The target is a HigA family addiction module antidote from Pseudomonadota: MRNTKRRPVTVGEMLVTEFLEPMNIEISELAEAMGVHRNTLSRIAHDKGTLTAPMAIKLAAALGNTPEFWLNIQHAVELWDVRHRAYEQEAKNVRRVKPHELPLKQA

The starting binder is an antibody Fv, its heavy chain (HC) and light chain (LC) each numbered sequentially: VH: QVQLVQSGAEVKKPGASVKVSCKASGYTFTNYIINWMRQAPGQGLEWMGWIDPKDGDTTYADKFQGRVTFTLDTSISTAYMELSRLRSDDTAVYYCARVLGKRDPGLLSKWGQGTLVTVSS VL: DVVMTQSPLSLPVTLGQPASISCRSSQSLLDSAGFNWLHWYLQKPGQSPQLLIYLVSMKMWGVPDRFSGSGSGTDFTLKISRVEAEDVGVYYCMQSLQEPFTFGQGTKLEIK

Modelled complex:
């Protein structure tokens, strides 16, 4: 049984392998359609930058899908990276809070 | 367009071998793992293994170990699956599939059209 | 090997009604990073399978909003909120946590 660590597909991988390559579209052409600088999109395509919500809206509009599609991909990868590589450091020294035994204020 | 085009249907006798081709286009062939599956008539899908075109590394499901060989011709972006010592229960449609992205060899985003292999006496 | 068990195996549905497909694995599909390596494929009549949903709930490009996936560990569900004629086919769950990768038996969805 192969026991390998796995990482979800990234925003850049999805963009390049499932959109740009099949559509035969260059990064510069997509950036122009989105009204963004080529370097900004290139960083996203190479997983060198964070996809912001405004950028996800533009990307989705240009490619005909939803901002949630792209943001969900990024969220999955970021959570995986934290849990797999840095989870213990992110949770280190974080105290678990507990509910009080008495009722909280009424709405 | 990403396409995987497989070779045509084959009829074989028990004990023979079959070699199915899978020609890729629309992407960089060596960057993506190719999986092989089969589907017997009226049955579900069965994974046979994968090959990495970057270095030729392979994994075969234990059931097929010793009877199946995956090979490549990178000059024509083609993967091959050869199954030897055929039996009647090897009658199936055989599929190649390319992975989604580069991470998990089992995420199969693009499939060939399938190749029917019929094994009968 | 991880055995994948689907239910029902046959699912006749009236157009516009919901559908739900269950998939159970013989062992947990949860990895150490908290991800379940469970995927859904659809094989429409006369076609090759197509990847529909990966990692339980991540929908592929072009998959309608009426499809959703959920579950964790050993129990997973694919839901279609309102079945359309184009949804006809055989649905397979598949695990890729451990080799050999294994598929469920398939659920044939058809319009009654």
């Amino acid at each position: 049984m192969r026991n390998t660590k796995r990482r979800p597909v990234t925003v850049g991988e999805m963009l390049v392998t499932e959109f740009l390559e099949p559509m035969n579209i260059e990064i510069s052409e997509l950036a122009e359609a989105m009204g963004v600088h080529r370097n900004t999109l290139s960083r996203i395509a190479h997983d060198k930058g964070t996809l912001t919500a405004p950028m996800a809206i533009k990307l989705a509009a240009a490619l005909g899908n939803t901002p949630e599609f792209w943001l969900n991909i990024q969220h999955a990868v970021e959570l995986w990276d934290v849990r797999h590589r840095a989870y213990e450091q992110e949770a280190k020294n974080v105290r678990r809070v507990k509910p009080h035994e008495l009722p909280l204020k009424q709405a | 367009q990403v396409q995987l085009v497989q070779s045509g249907a084959e009829v074989k006798k028990p004990g023979a071998s079959v070699k199915v081709s899978c020609k890729a286009s629309g992407y960089t062939f060596t960057n993506y793992i190719i999986n092989w599956m089969r589907q017997a008539p009226g049955q579900g899908l069965e994974w046979m293994g994968w090959i990495d075109p970057k270095d030729g590394d392979t994994t075969y499901a234990d059931k097929f170990q010793g009877r199946v060989t995956f090979t490549l011709d990178t000059s024509i972006s083609t993967a091959y699956m050869e199954l030897s010592r055929l039996r009647s229960d090897d009658t199936a449609v055989y599929y190649c599939a390319r992975v989604l992205g580069k991470r998990d060899p089992g995420l199969l985003s693009k499939w060939g059209q399938g190749t029917l292999v019929t094994v009968s006496s | 090997d991880v055995v994948m068990t689907q239910s029902p195996l046959s699912l006749p549905v009236t157009l516009g009604q919901p559908a739900s497909i269950s998939c159970r694995s013989s062992q947990s599909l949860l990895d150490s990073a908290g991800f379940n390596w469970l995927h859904w494929y659809l094989q429409k009549p006369g076609q090759s399978p197509q990847l529909l949903i990966y990692l339980v709930s991540m929908k592929m490009w072009g998959v309608p909003d009426r499809f959703s996936g959920s579950g964790s560990g050993t129990d997973f569900t694919l839901k279609i909120s309102r079945v359309e004629a184009e949804d006809v086919g055989v649905y397979y769950c598949m695990q890729s946590l451990q080799e050999p990768f294994t598929f469920g038996q398939g659920t044939k969805l058809e319009i009654k």

All structures and effects described here are computed from predictions of the binding interface, not measured.

Problem: HC Arg98, in CDR-H3, forms a salt bridge with target Glu18. What does editing HC Arg98 to Ser do?

Solution: The edit is predicted to be harmful, so the starting design remains the running best. The model cannot place this variant reliably, perhaps because serine has neither the reach nor the charge to pair with the glutamate.

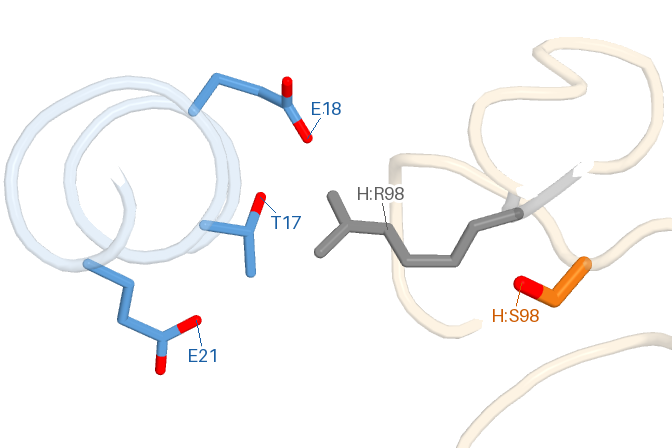
HC Arg98 to Ser, with the old side chain gray, the new one orange, and target Thr17, Glu18 and Glu21 blue. Dashes in these pictures mark polar contacts in a single prediction; some don't hold up in repeat predictions, and the text doesn't count them.

Problem: HC Arg103, in CDR-H3, only grazes target Arg7. How does HC Arg103 to Asp fare?

Solution: Computed binding goes up, and this variant becomes the running best. The aspartate rests against target Lys5 and Arg7, and its backbone hydrogen-bonds to that of Arg6. Elsewhere, HC Asp52 gains a salt bridge with target Arg2. An acid probably suits this basic stretch better than another arginine, even with target Glu13 close by.

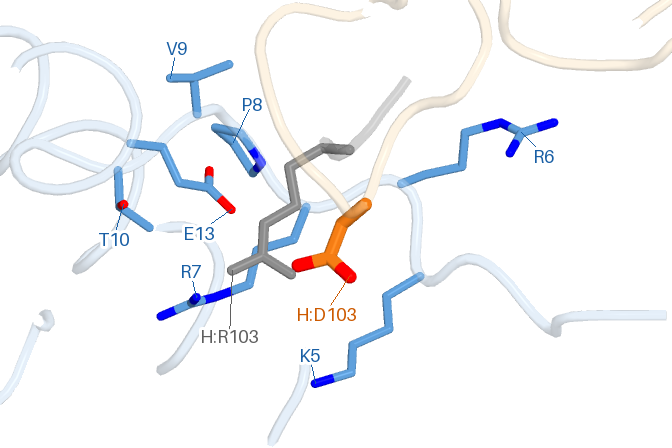
HC Arg103 to Asp, with target residues including Lys5, Arg6, Arg7 and Glu13.

Problem: HC Pro105, in the same loop, lies against target Thr4. What follows from HC Pro105 to Asp?

Solution: The predicted effect is negative, and proline stays. The aspartate forms a salt bridge with target Arg2 and a backbone hydrogen bond with Lys5, but HC Tyr32 loses its hydrogen bonds to target Thr17 and Glu21. Proline's rigidity may be worth more here than a new charge pair.

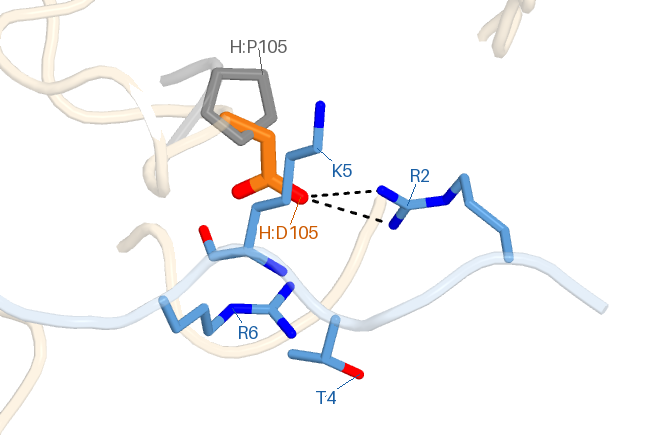
HC Pro105 to Asp, with target Arg2, Thr4, Lys5 and Arg6.

Problem: LC Trp37, a framework residue, contacts target Arg6, Arg7 and Pro8. What is the effect of LC Trp37 to Asp?

Solution: The variant is far less likely to bind, by the model, and is set aside. No dependable placement emerges. A small, charged side chain presumably cannot replace the broad surface of the ring, even beside arginines.

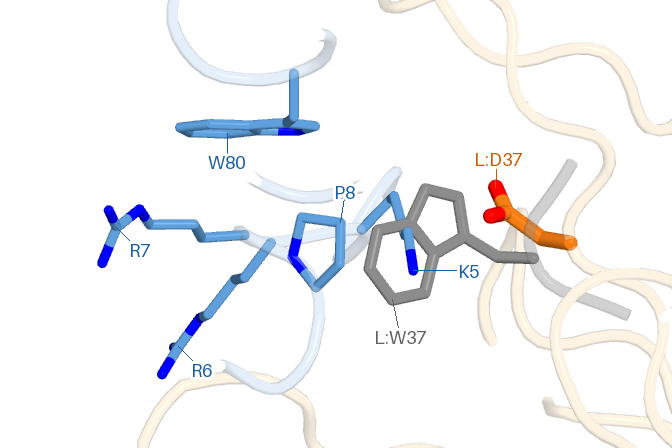
LC Trp37 to Asp, with target Lys5, Arg6, Arg7, Pro8 and Trp80.

Problem: HC Leu100, in CDR-H3, nestles against target Val9, Met14, Thr17 and Glu18, with a backbone hydrogen bond to Thr17. LC Phe101, in CDR-L3, brushes target Arg6. What happens with HC Leu100 to Phe plus LC Phe101 to Tyr?

Solution: The pair is computed to be strongly unfavorable, and neither edit is kept. The model is unsure how the variant would sit. Phenylalanine may crowd the site that leucine fills, but the added hydroxyl on the light chain could also be responsible.

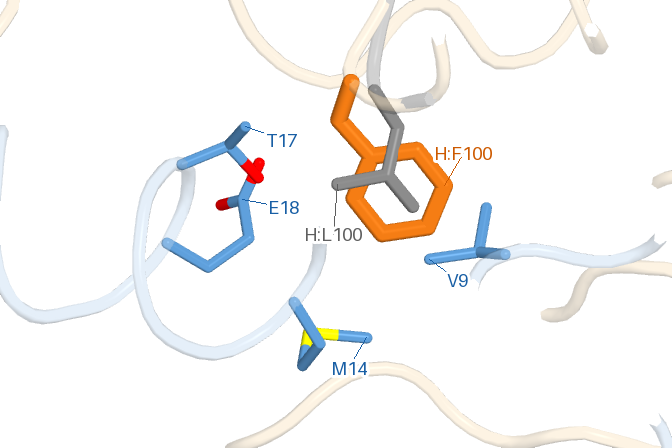
HC Leu100 to Phe, with target Val9, Met14, Thr17 and Glu18.

Problem: HC Gly26, in CDR-H1, scarcely reaches target Glu21, while LC Ser96, in CDR-L3, hydrogen-bonds through its backbone to target Arg6. What do HC Gly26 to Leu and LC Ser96 to Asn do together?

Solution: They are predicted to be helpful, and both enter the running best. Contacts at the edited positions are unchanged. Elsewhere, HC Arg98 and HC Lys110 gain hydrogen bonds to target Thr17 and HC Pro105 meets target Arg6, while the salt bridge to target Arg2 is among the losses. The interface may have resettled, though this variant alone cannot show which edit matters.

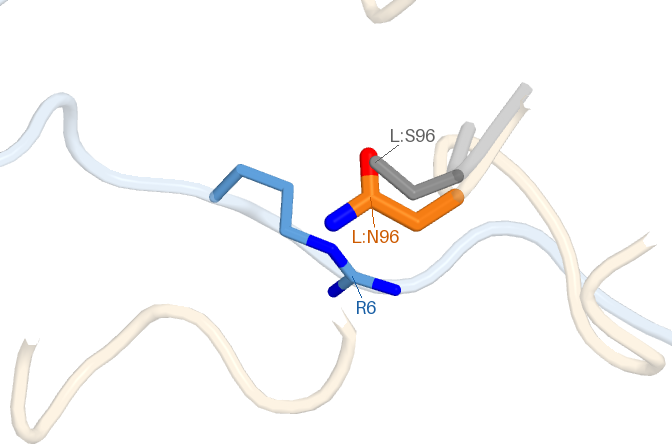
LC Ser96 to Asn, with target Arg6.

Problem: HC Lys110, in CDR-H3, forms a salt bridge with target Glu18 and a hydrogen bond to the backbone of Thr17. How does HC Lys110 to Tyr compare?

Solution: Computed binding goes down, so lysine is retained. Tyrosine touches and hydrogen-bonds to target Glu18, but HC Arg98 loses its bonds to target Thr17 and Glu21. This acidic patch seems to prefer a positive charge to a neutral hydroxyl.

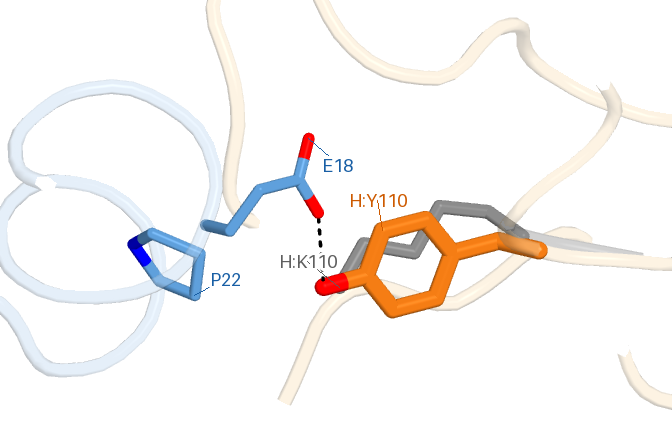
HC Lys110 to Tyr, with the old binder overlaid on the new pose beside target Glu18 and Pro22.

Problem: HC Tyr27, in CDR-H1, makes only glancing contact with target Glu21. What comes of HC Tyr27 to Thr?

Solution: The edit is computed to be unfavorable and is dropped. Threonine is just as peripheral, so direct contacts do not explain the result. Hydrogen bonds around target Thr17 rearrange, suggesting that the tyrosine may support the neighboring loops.

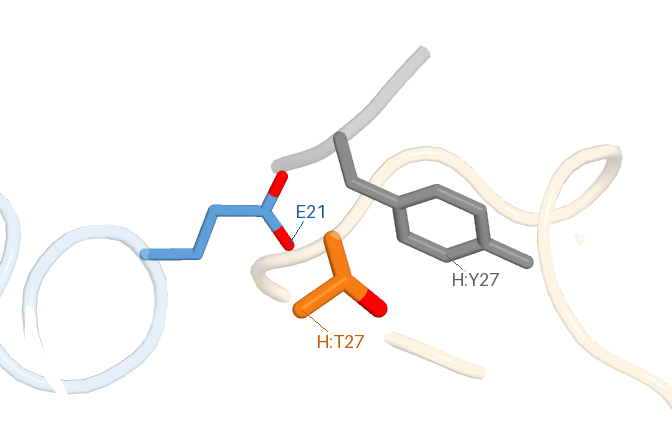
HC Tyr27 to Thr, with target Glu21.

Problem: LC Asn96 holds target Arg6 through a backbone hydrogen bond. What does reverting LC Asn96 to Ser do?

Solution: Computed binding is about level, and the running best keeps asparagine. Serine makes the same bond, and the backbone of LC Leu97 also bonds to target Arg6. This points to HC Leu26 as the likelier source of the earlier gain, although its slight contact does not reveal why.

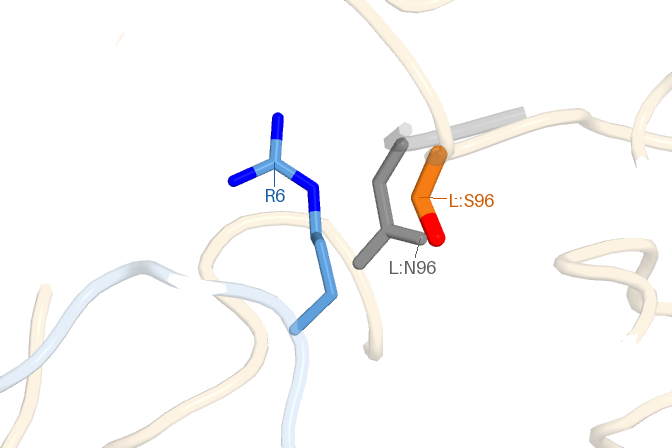
LC Asn96 to Ser, with target Arg6.

Problem: LC Leu97, in CDR-L3, shares a backbone-to-backbone hydrogen bond with target Thr4. How does LC Leu97 to Ala turn out?

Solution: It is predicted to be harmless, but offers no gain and is not adopted. Alanine just skims target Arg6. LC Phe35 gains contact with target Pro8, while LC Asp31 loses its hydrogen bond to target Trp80. The leucine side chain apparently contributes little.

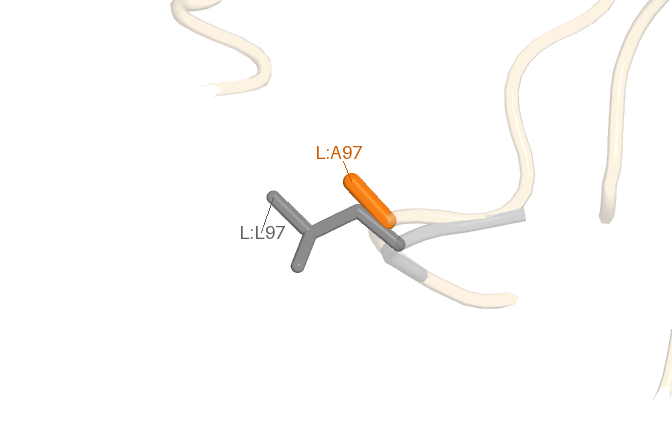
LC Leu97 to Ala, with no target residue near enough to draw.

Problem: LC Met58, in CDR-L2, rests on target Asn72 and Ile73, and LC Asn96 has its backbone bond to target Arg6. What results from LC Met58 to Thr with LC Asn96 to Trp?

Solution: The predicted effect is strongly negative, and both edits are discarded. The model finds no convincing arrangement of the complex. Threonine may fall short of the target helix, or tryptophan may be too bulky for its site; the effects cannot be separated.

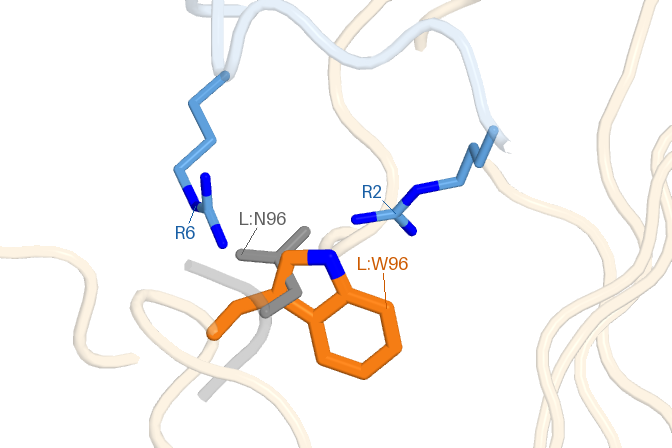
LC Asn96 to Trp, with target Arg2 and Arg6.

Problem: HC Ser109, in CDR-H3, hydrogen-bonds to target Glu18, and framework residue LC Lys59 lightly touches target Phe69. What about HC Ser109 to Arg with LC Lys59 to Val?

Solution: By the model, this variant is less likely to bind, and the running best stands. Arginine forms a salt bridge with target Glu18, while valine stays marginal. However, HC Arg98 loses its bonds to target Thr17 and Glu21, and HC Leu100 its bond to Thr17. These losses, which either edit could cause, may outweigh the new bridge.

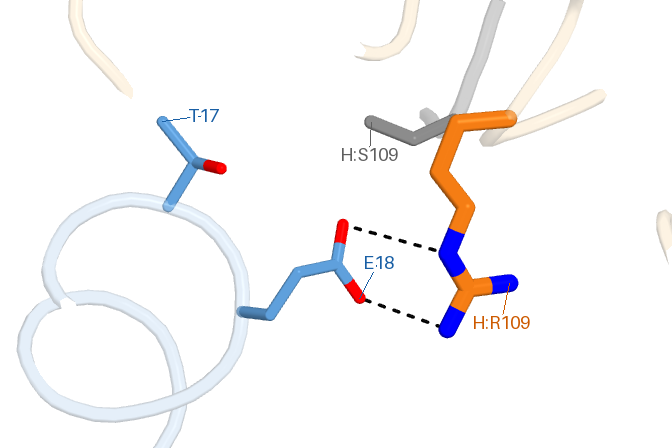
HC Ser109 to Arg, with target Thr17 and Glu18.

Problem: With HC Ser109 bonded to target Glu18 and LC Met58 lying on target Asn72 and Ile73, what do HC Ser109 to Thr and LC Met58 to Asn do?

Solution: Computed binding goes down sharply, so neither is carried forward. Threonine keeps the bond to target Glu18, asparagine contacts target Phe69 instead of methionine's partners, and HC Arg98 and HC Leu100 lose hydrogen bonds to target Thr17. Both variants that replace LC Met58 fare very poorly, hinting that its long nonpolar side chain matters, but neither isolates it.

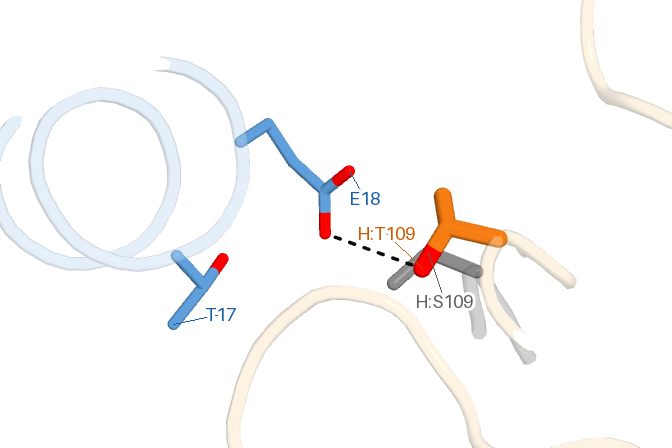
HC Ser109 to Thr, with target Thr17 and Glu18.

Problem: LC Gly34, in CDR-L1, sits just within reach of target Arg83. What is the effect of LC Gly34 to Glu?

Solution: The edit is computed to be favorable and joins the running best. Glutamate lies along target Arg83 and forms a salt bridge with it. The gain probably comes from adding a complementary charge while leaving the other contacts intact.

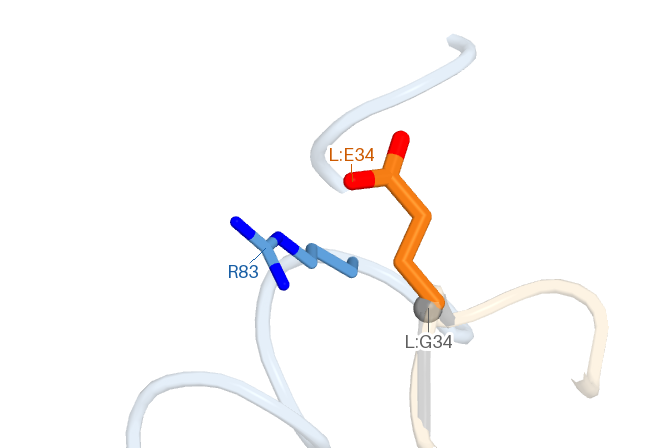
LC Gly34 to Glu, with target Arg83.

Problem: LC Asn96 still meets target Arg6 through its backbone. How does LC Asn96 to Val fare?

Solution: The predicted effect is positive, making this the running best. The backbone bond persists, while HC Asp103 gains contact with target Arg7 and HC Leu107 with target Val9. Since serine, asparagine and valine all make the same bond, the compact, nonpolar valine may act indirectly, by helping to seat CDR-H3.

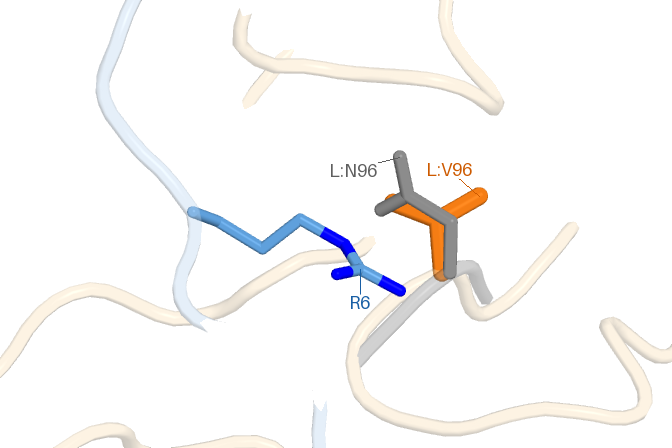
LC Asn96 to Val, with target Arg6.

Problem: HC Pro105 now leans on target Arg6. What does HC Pro105 to Ser do?

Solution: It is predicted to be very harmful, and proline remains. Serine hardly meets target Arg6. Although HC Asp104 gains a salt bridge with that arginine, HC Asp103 and HC Leu100 lose backbone hydrogen bonds to target Arg7 and Thr17, respectively. As aspartate is also unfavorable here, proline probably holds the loop in a useful shape.

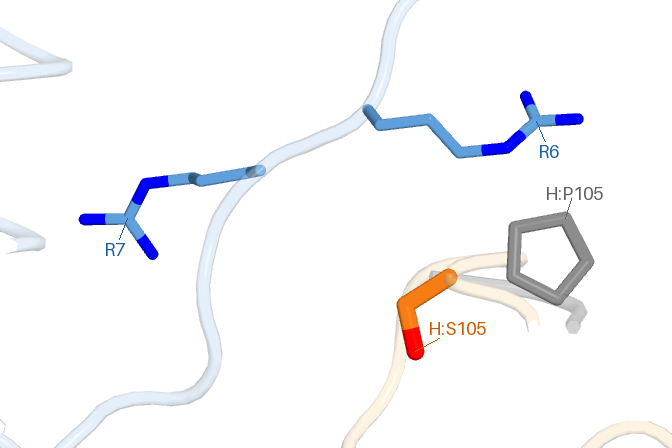
HC Pro105 to Ser, with target Arg6 and Arg7.

Problem: HC Lys102, in CDR-H3, makes a backbone hydrogen bond to target Glu13 and lies near the like-charged target Arg7. What follows from HC Lys102 to Arg?

Solution: The predicted effect is neutral, and lysine is kept. Arginine preserves the backbone bond and avoids the close approach to target Arg7, while LC Glu34 loses its packing against target Arg83. A backbone contact plausibly tolerates either side chain.

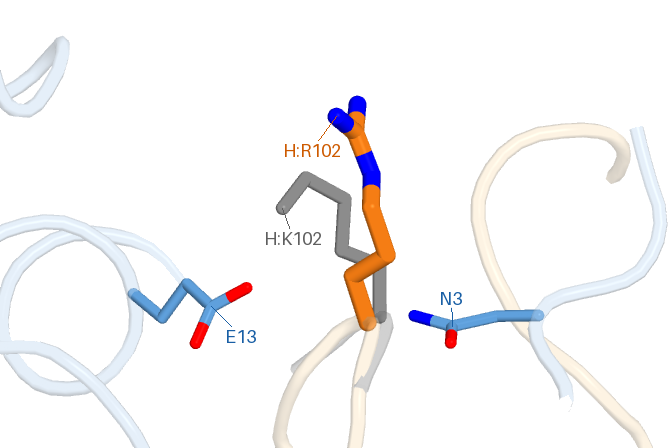
HC Lys102 to Arg, with target Asn3 and Glu13.

The best design overall carries HC Gly26 to Leu, HC Arg103 to Asp, LC Gly34 to Glu and LC Ser96 to Val. By the model, it is far more likely to bind than the starting design, and its interface is predicted with confidence.

Its sequence is: VH: QVQLVQSGAEVKKPGASVKVSCKASLYTFTNYIINWMRQAPGQGLEWMGWIDPKDGDTTYADKFQGRVTFTLDTSISTAYMELSRLRSDDTAVYYCARVLGKDDPGLLSKWGQGTLVTVSS VL: DVVMTQSPLSLPVTLGQPASISCRSSQSLLDSAEFNWLHWYLQKPGQSPQLLIYLVSMKMWGVPDRFSGSGSGTDFTLKISRVEAEDVGVYYCMQVLQEPFTFGQGTKLEIK

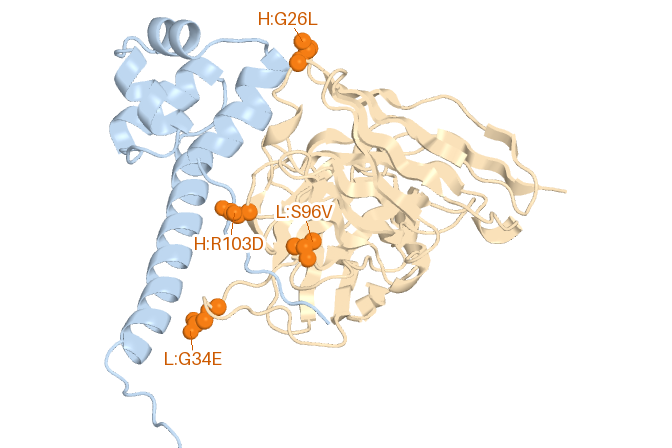
The whole final complex, with the target pale blue, the binder pale orange, and side chains that differ from the start as orange spheres.

The predictions favor a binder that matches this target's charges patch by patch. The helix bearing target Thr17, Glu18 and Glu21 calls for positive side chains at HC 98 and HC 110. The basic stretch from target Lys5 to Arg7 suits an acid at HC 103, and target Arg83 suits another at LC 34.

They also favor a broad aromatic ring at LC 37 against target Arg6 to Pro8, proline at HC 105, tyrosine at HC 27, a compact valine at LC 96 and probably leucine at HC 26. On the weaker evidence of paired edits, it seems best to keep leucine at HC 100 against target Val9 and Met14, methionine at LC 58 against target Asn72 and Ile73, and a small serine at HC 109 beside target Glu18.

The predictions disfavor removing the positive charges that face the acidic helix, replacing the CDR-H3 proline, or trading large packing side chains for short polar ones. A new salt bridge is no guarantee of better computed binding when the hydrogen bonds around target Thr17 are lost along the way.